Scientist: The binder covers a mostly helical surface on an AraC family transcriptional regulator from Actinomycetes.

The target's sequence is: FAENPNRSPRWIKAYEDPVIGHALRLIHNRPEHPWTVASLAQETGCSRAAFARRFTSLMGLGPVGYLTDWRLSVAADLLADPARTVSSIAREVGYSSPFALTTAFTRHHGMSPKMYRQTRCAPLLTARG

The starting design, a 77-residue minibinder, is: MARYRERLREAKEYVKRNGKSISSEAISFLKPMMKRAYNRLNSFILRSGKEEREEARELRREVKEFIDELEELEDDD

How should I read the comparisons?

Colleague: Every structure and binding effect here is computed, not measured. Each design mutates the reference, meaning the best design so far, and is compared with it.

Scientist: Binder Met33, in helix 2, rests against the target's Trp11. Does M33Q weaken or strengthen the association?

Colleague: It is predicted to weaken it, leaving no reliable pose. A polar amide may cover the tryptophan less well in these surroundings.

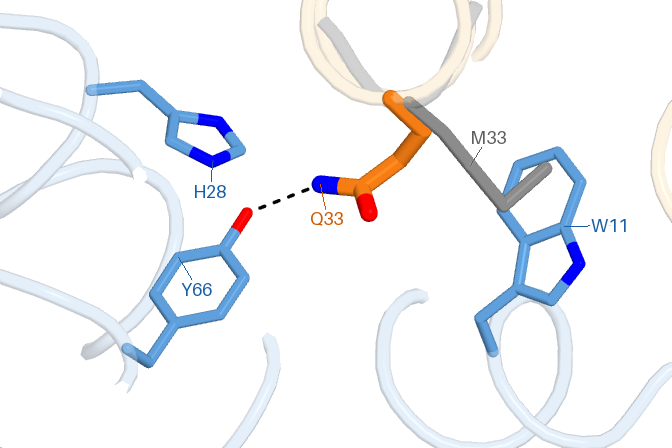
M33Q near target Trp11 and Tyr66, with the old side chain gray, the new orange and target residues blue. Dashes in these pictures mark polar contacts in a single prediction; only those that persist from model to model count as bonds in the text.

Scientist: Binder Glu10 touches target Pro9, Arg36 pairs with target Asp69, and Asn39 hydrogen-bonds to target Ser73. How does E10F/R36K/N39D look for binding?

Colleague: Very poor: predicted binding deteriorates sharply, and placement becomes uncertain. Aspartate cannot donate side-chain hydrogen bonds as asparagine does, though any of the three could contribute.

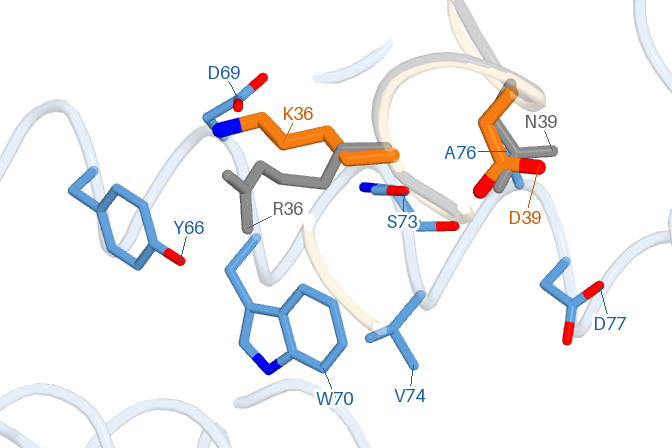
R36K and N39D overlaid on the reference pose, near target Asp69, Ser73 and Asp77.

Scientist: Binder Ser28 grazes target His28. Binder Tyr38 and Lys64 meet target Leu124, with Tyr38 also hydrogen-bonding to the target's Ala122 backbone. Does S28E/Y38M/K64V leave affinity intact?

Colleague: No, predicted affinity drops, with no dependable pose. Losing the tyrosine hydroxyl and shortening the lysine might loosen the hold on the target's tail.

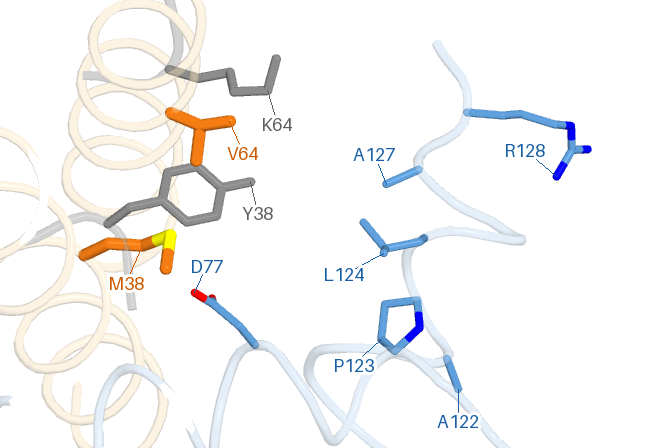
Y38M and K64V near target Ala122 and Leu124.

Scientist: Does N39E/K64V/I67M weaken or strengthen binding? Binder Asn39 bonds to target Ser73, while Lys64 and Ile67, in helix 3, contact target Leu124.

Colleague: It greatly weakens predicted binding, and the arrangement is unresolved. Again an acid replaces Asn39, possibly clashing in charge with the target's Asp77, but that mutation is not isolated.

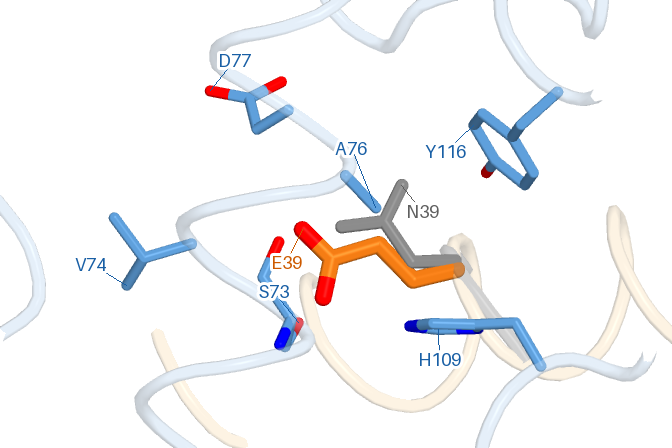
N39E overlaid on the reference pose, near target Ser73 and Asp77.

Scientist: Binder Lys35 also leans on target Leu124. How does K35V look?

Colleague: Poor; modelled binding deteriorates, without a trustworthy pose. Valine is shorter and less suited to helices, and either could matter.

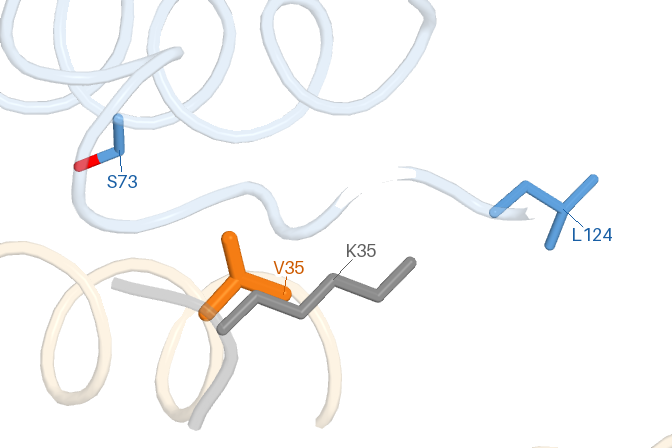
K35V near target Ser73 and Leu124.

Scientist: Binder Arg47 only brushes target His109 and Gly110. Does R47Y leave affinity intact?

Colleague: No, predicted affinity drops and the binder's position is unclear. Such faint original contacts don't explain the loss.

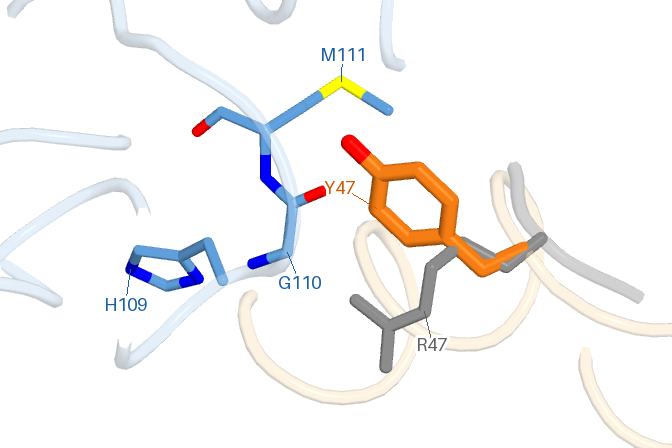
R47Y overlaid on the reference pose, near target His109 and Gly110.

Scientist: Binder Tyr14 covers target Trp11 and Ile12, Glu25 pairs with target Arg25, and Leu46 meets target Met111 and Thr119. Does Y14F/E25D/L46N weaken or strengthen the association?

Colleague: The prediction is weaker association, with no settled pose. Asparagine may suit the greasy methionine poorly, though the other mutations could share responsibility.

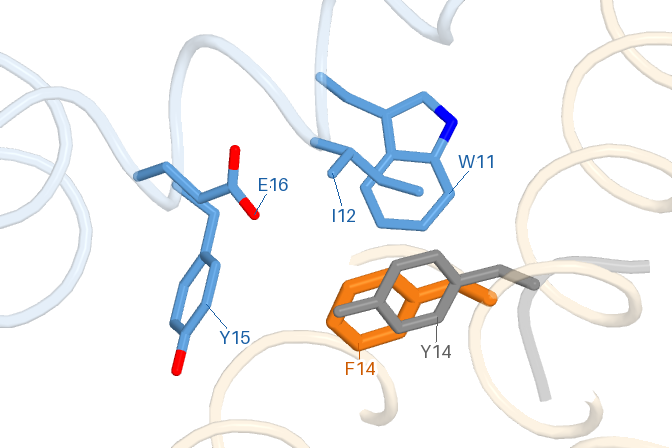
Y14F near target Trp11 and Ile12.

Scientist: How does E10F/R36H/N42V look? Binder Glu10 touches target Pro9, Arg36 lies along target Tyr66 and Trp70 while pairing with Asp69, and Asn42 skims target Tyr116.

Colleague: Poor; computed binding deteriorates, and docking is uncertain. Histidine may lack the reach to fill arginine's place, but its effect cannot be separated.

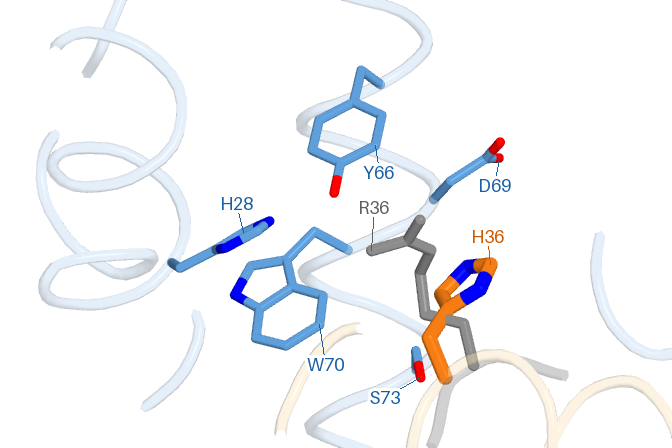
R36H near target Tyr66, Asp69 and Trp70.

Scientist: Binder Pro32 sits against target His28 and Trp70, Met33 against target Trp11, and Arg40 bonds to target Asp69 and His108. Does P32I/M33Q/R40L leave affinity intact?

Colleague: No, predicted affinity actually increases greatly, and this becomes the reference. Ile32 keeps proline's partners, Gln33 keeps Trp11 and hydrogen-bonds to target Tyr66, and Leu40 packs against His108 without the salt bridge. Replacing proline may steady helix 2. Since M33Q alone was unfavorable, either its companions outweigh it or they change its setting.

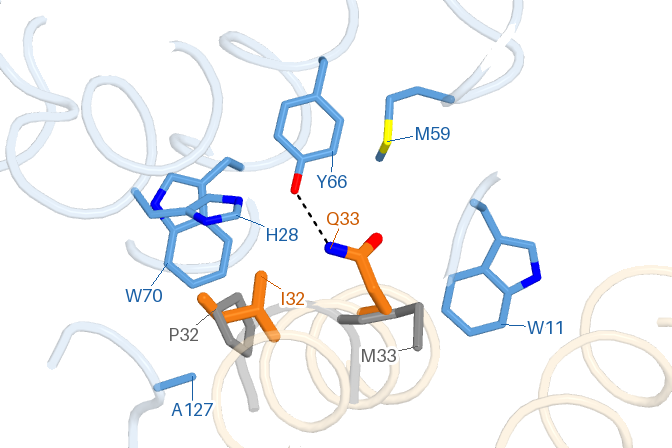
P32I and M33Q near target Trp11, His28, Tyr66 and Trp70.

Scientist: Binder Phe29 now nestles among target Trp11, Ile12, Tyr15, Leu24, His28 and Met59. Does F29Y weaken or strengthen binding?

Colleague: It is predicted to do neither, so the reference stays. Tyrosine hydrogen-bonds to the target's Trp11 backbone and keeps most ring contacts but loses Ile12 and Met59, perhaps an even trade.

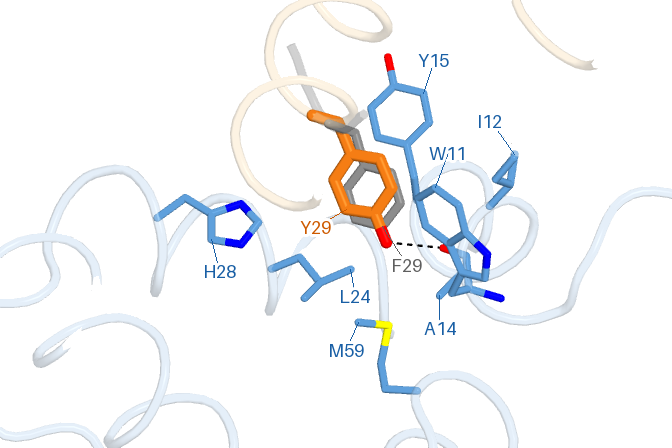
F29Y among target Trp11, Tyr15, Leu24 and His28.

Scientist: Binder Lys35 now grazes target Ser73 and Asp77, Tyr38 touches target Leu124, and Leu46 meets target Met111 and Thr119. How does K35L/Y38F/L46S look?

Colleague: Very poor; predicted binding deteriorates steeply, with no credible pose. Small, polar serine might leave Met111 uncovered, although all three mutations remain suspects.

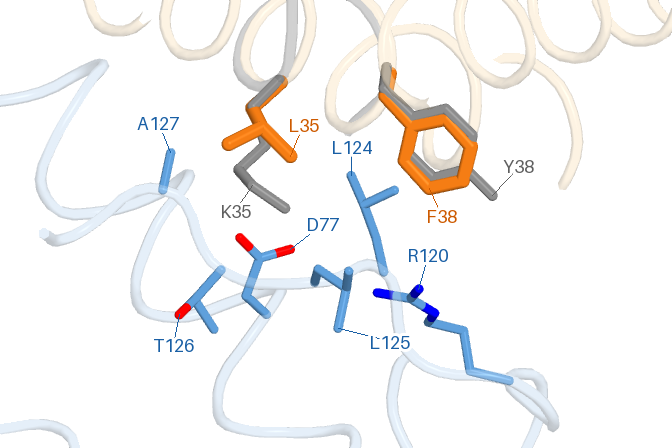
K35L and Y38F overlaid on the reference pose, near target Asp77 and Leu124.

Scientist: Does E25D/F29Q/K35F leave affinity intact? Binder Glu25 pairs with target Arg25, Phe29 fills its largely hydrophobic pocket, and Lys35 brushes target Asp77.

Colleague: No, predicted affinity drops severely, and placement is unreliable. Removing the ring from that pocket is a plausible cause, though not an isolated one.

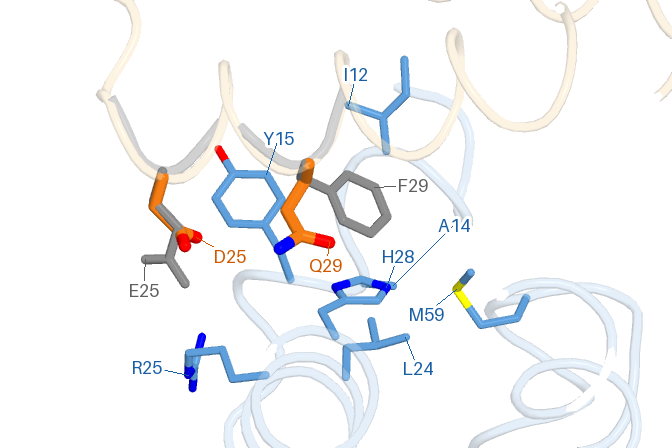
F29Q and E25D overlaid on the reference pose, near target Tyr15, Leu24 and Arg25.

Scientist: Binder Glu25 and Arg36 form salt bridges with target Arg25 and Asp69 respectively, and Leu46 touches target Met111 and Thr119. Does E25S/R36M/L46F weaken or strengthen the association?

Colleague: It strengthens it in the prediction, giving a new reference. Ser25 hydrogen-bonds to target Tyr15, Met36 lies across target Tyr66, Asp69, Trp70 and Ser73, and Phe46 additionally reaches target Met115. Together, they may gain more through packing than the two salt bridges provided.

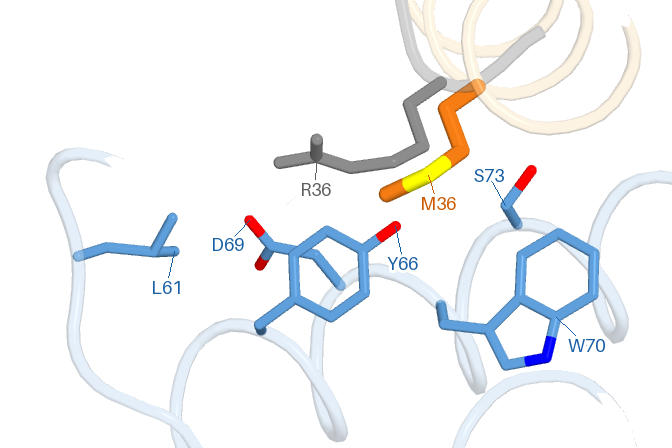
R36M near target Tyr66, Asp69, Trp70 and Ser73.

Scientist: Binder Ala26 touches target Tyr15 and hydrogen-bonds to it through the backbone. How does A26L look?

Colleague: Promising: predicted binding improves, and this becomes the reference. Leucine contacts both Tyr15 and target Ile12, which binder Leu30 now touches too. Hydrogen bonds to Tyr15 rearrange, but burying more nonpolar surface probably explains the gain.

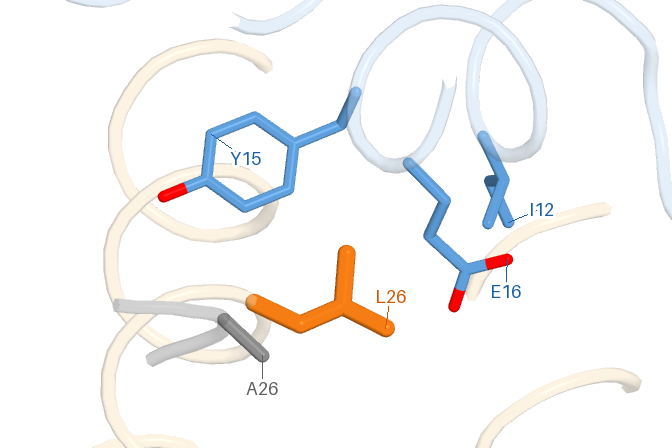
A26L near target Ile12 and Tyr15.

Scientist: Binder Phe29 occupies its pocket, Asn42 hydrogen-bonds to target Tyr116, and Glu62 has no lasting target contact. Does F29Y/N42H/E62Q leave affinity intact?

Colleague: Yes, predicted affinity is essentially intact, and the reference stays. Tyr29 again bonds to the target's Trp11 backbone, His42 bonds to target Thr119 instead of Tyr116, and Gln62 remains uninvolved. Binder Ser43 and Phe46 lose target Met111, possibly cancelling any gains.

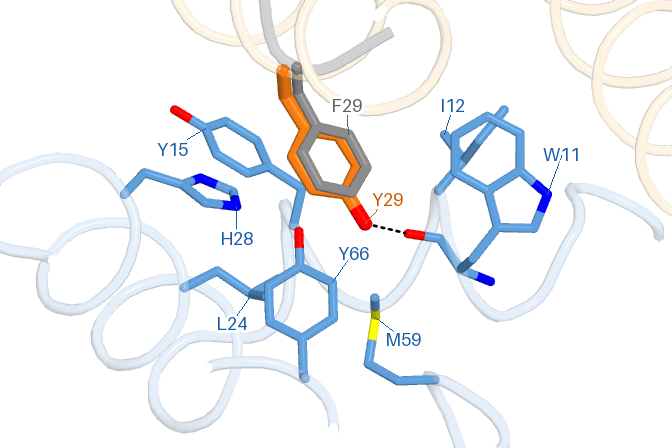
F29Y near target Trp11, Tyr15 and Leu24.

Scientist: In helix 1, binder Arg7 touches target Trp11 and bonds to the Met59 backbone, while Tyr14 covers target Ile12. Binder Ser43 bonds to target His109. Does R7K/Y14R/S43N weaken or strengthen binding?

Colleague: It weakens modelled binding, and the pose shifts. Arg14 gains a salt bridge to target Glu16, but Lys7 and Asn43 lose their predecessors' hydrogen bonds. Asparagine may be too large for serine's niche.

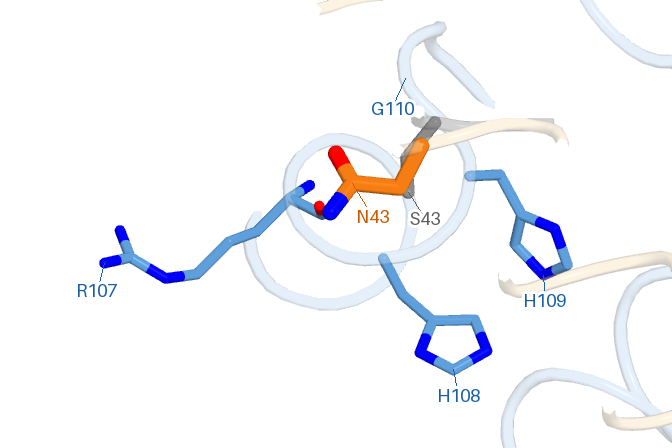
S43N near target His108 and His109, with the old binder overlaid on the new pose.

Scientist: Binder Ser25 and Phe29 both contact target Tyr15, Phe29 also meets target Trp11, Leu24 and His28, and Asn42 bonds to target Tyr116. How does S25I/F29A/N42Y look?

Colleague: Poor; predicted binding deteriorates. Ile25 makes no steady contact and Ala29 retains only Tyr15. Tyr42 bonds to target Thr119, but binder Ser43 loses contacts. The emptied pocket may contribute to the decline.

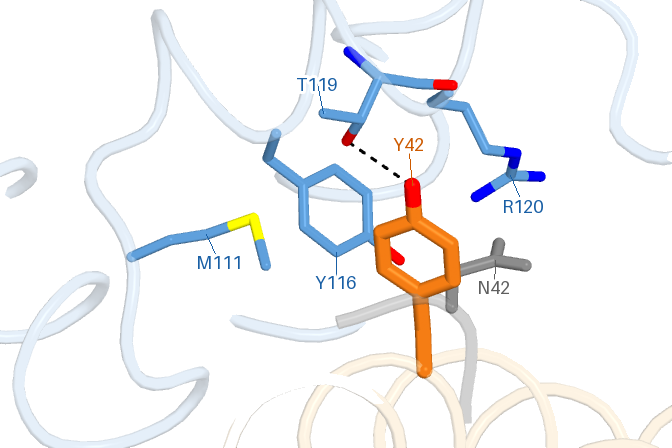
N42Y near target Tyr116 and Thr119.

Scientist: Which design is best overall?

Colleague: The one carrying E25S/A26L/P32I/M33Q/R36M/R40L/L46F, with a confidently modelled interface and far better predicted binding than the start.

Its sequence is: MARYRERLREAKEYVKRNGKSISSSLISFLKIQMKMAYNLLNSFIFRSGKEEREEARELRREVKEFIDELEELEDDD

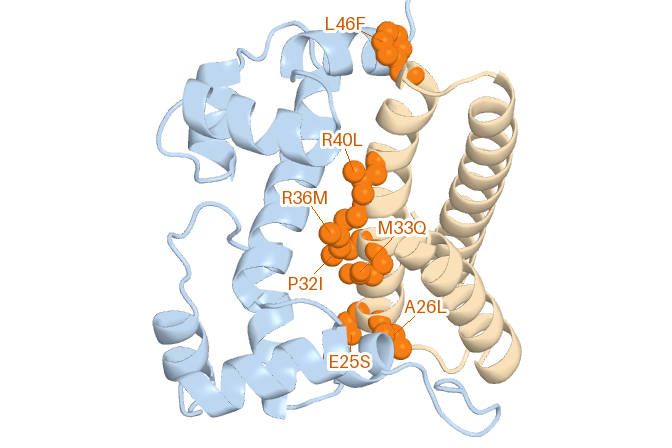
The final complex, with the target pale blue, the binder pale orange and mutated side chains as orange spheres.

Scientist: So what does this target want from a binder?

Colleague: The predictions favor a largely hydrophobic face on helix 2. Binder Leu26, Leu30 and an aromatic ring at 29 cover the patch around target Trp11, Ile12 and Tyr15, supported by Arg7 and Tyr14 from helix 1. Ile32 and Met36 meet target Trp70, Leu40 meets target His108 and His109, and Phe46 covers target Met111 and Met115. Of the adopted mutations, only A26L shows its benefit alone.

Neutral polar side chains supply the hydrogen bonds: binder Gln33 to target Tyr66, Asn39 to target Ser73 and Asp77, and a small Ser43 to target His109.

The predictions argue against acids at binder position 39, losing the ring at 29, and small polar residues at 46, though all that evidence comes from combined mutations. K35V, R47Y and M33Q were each unfavorable alone in the starting design. Overall, close packing appears to matter more here than salt bridges.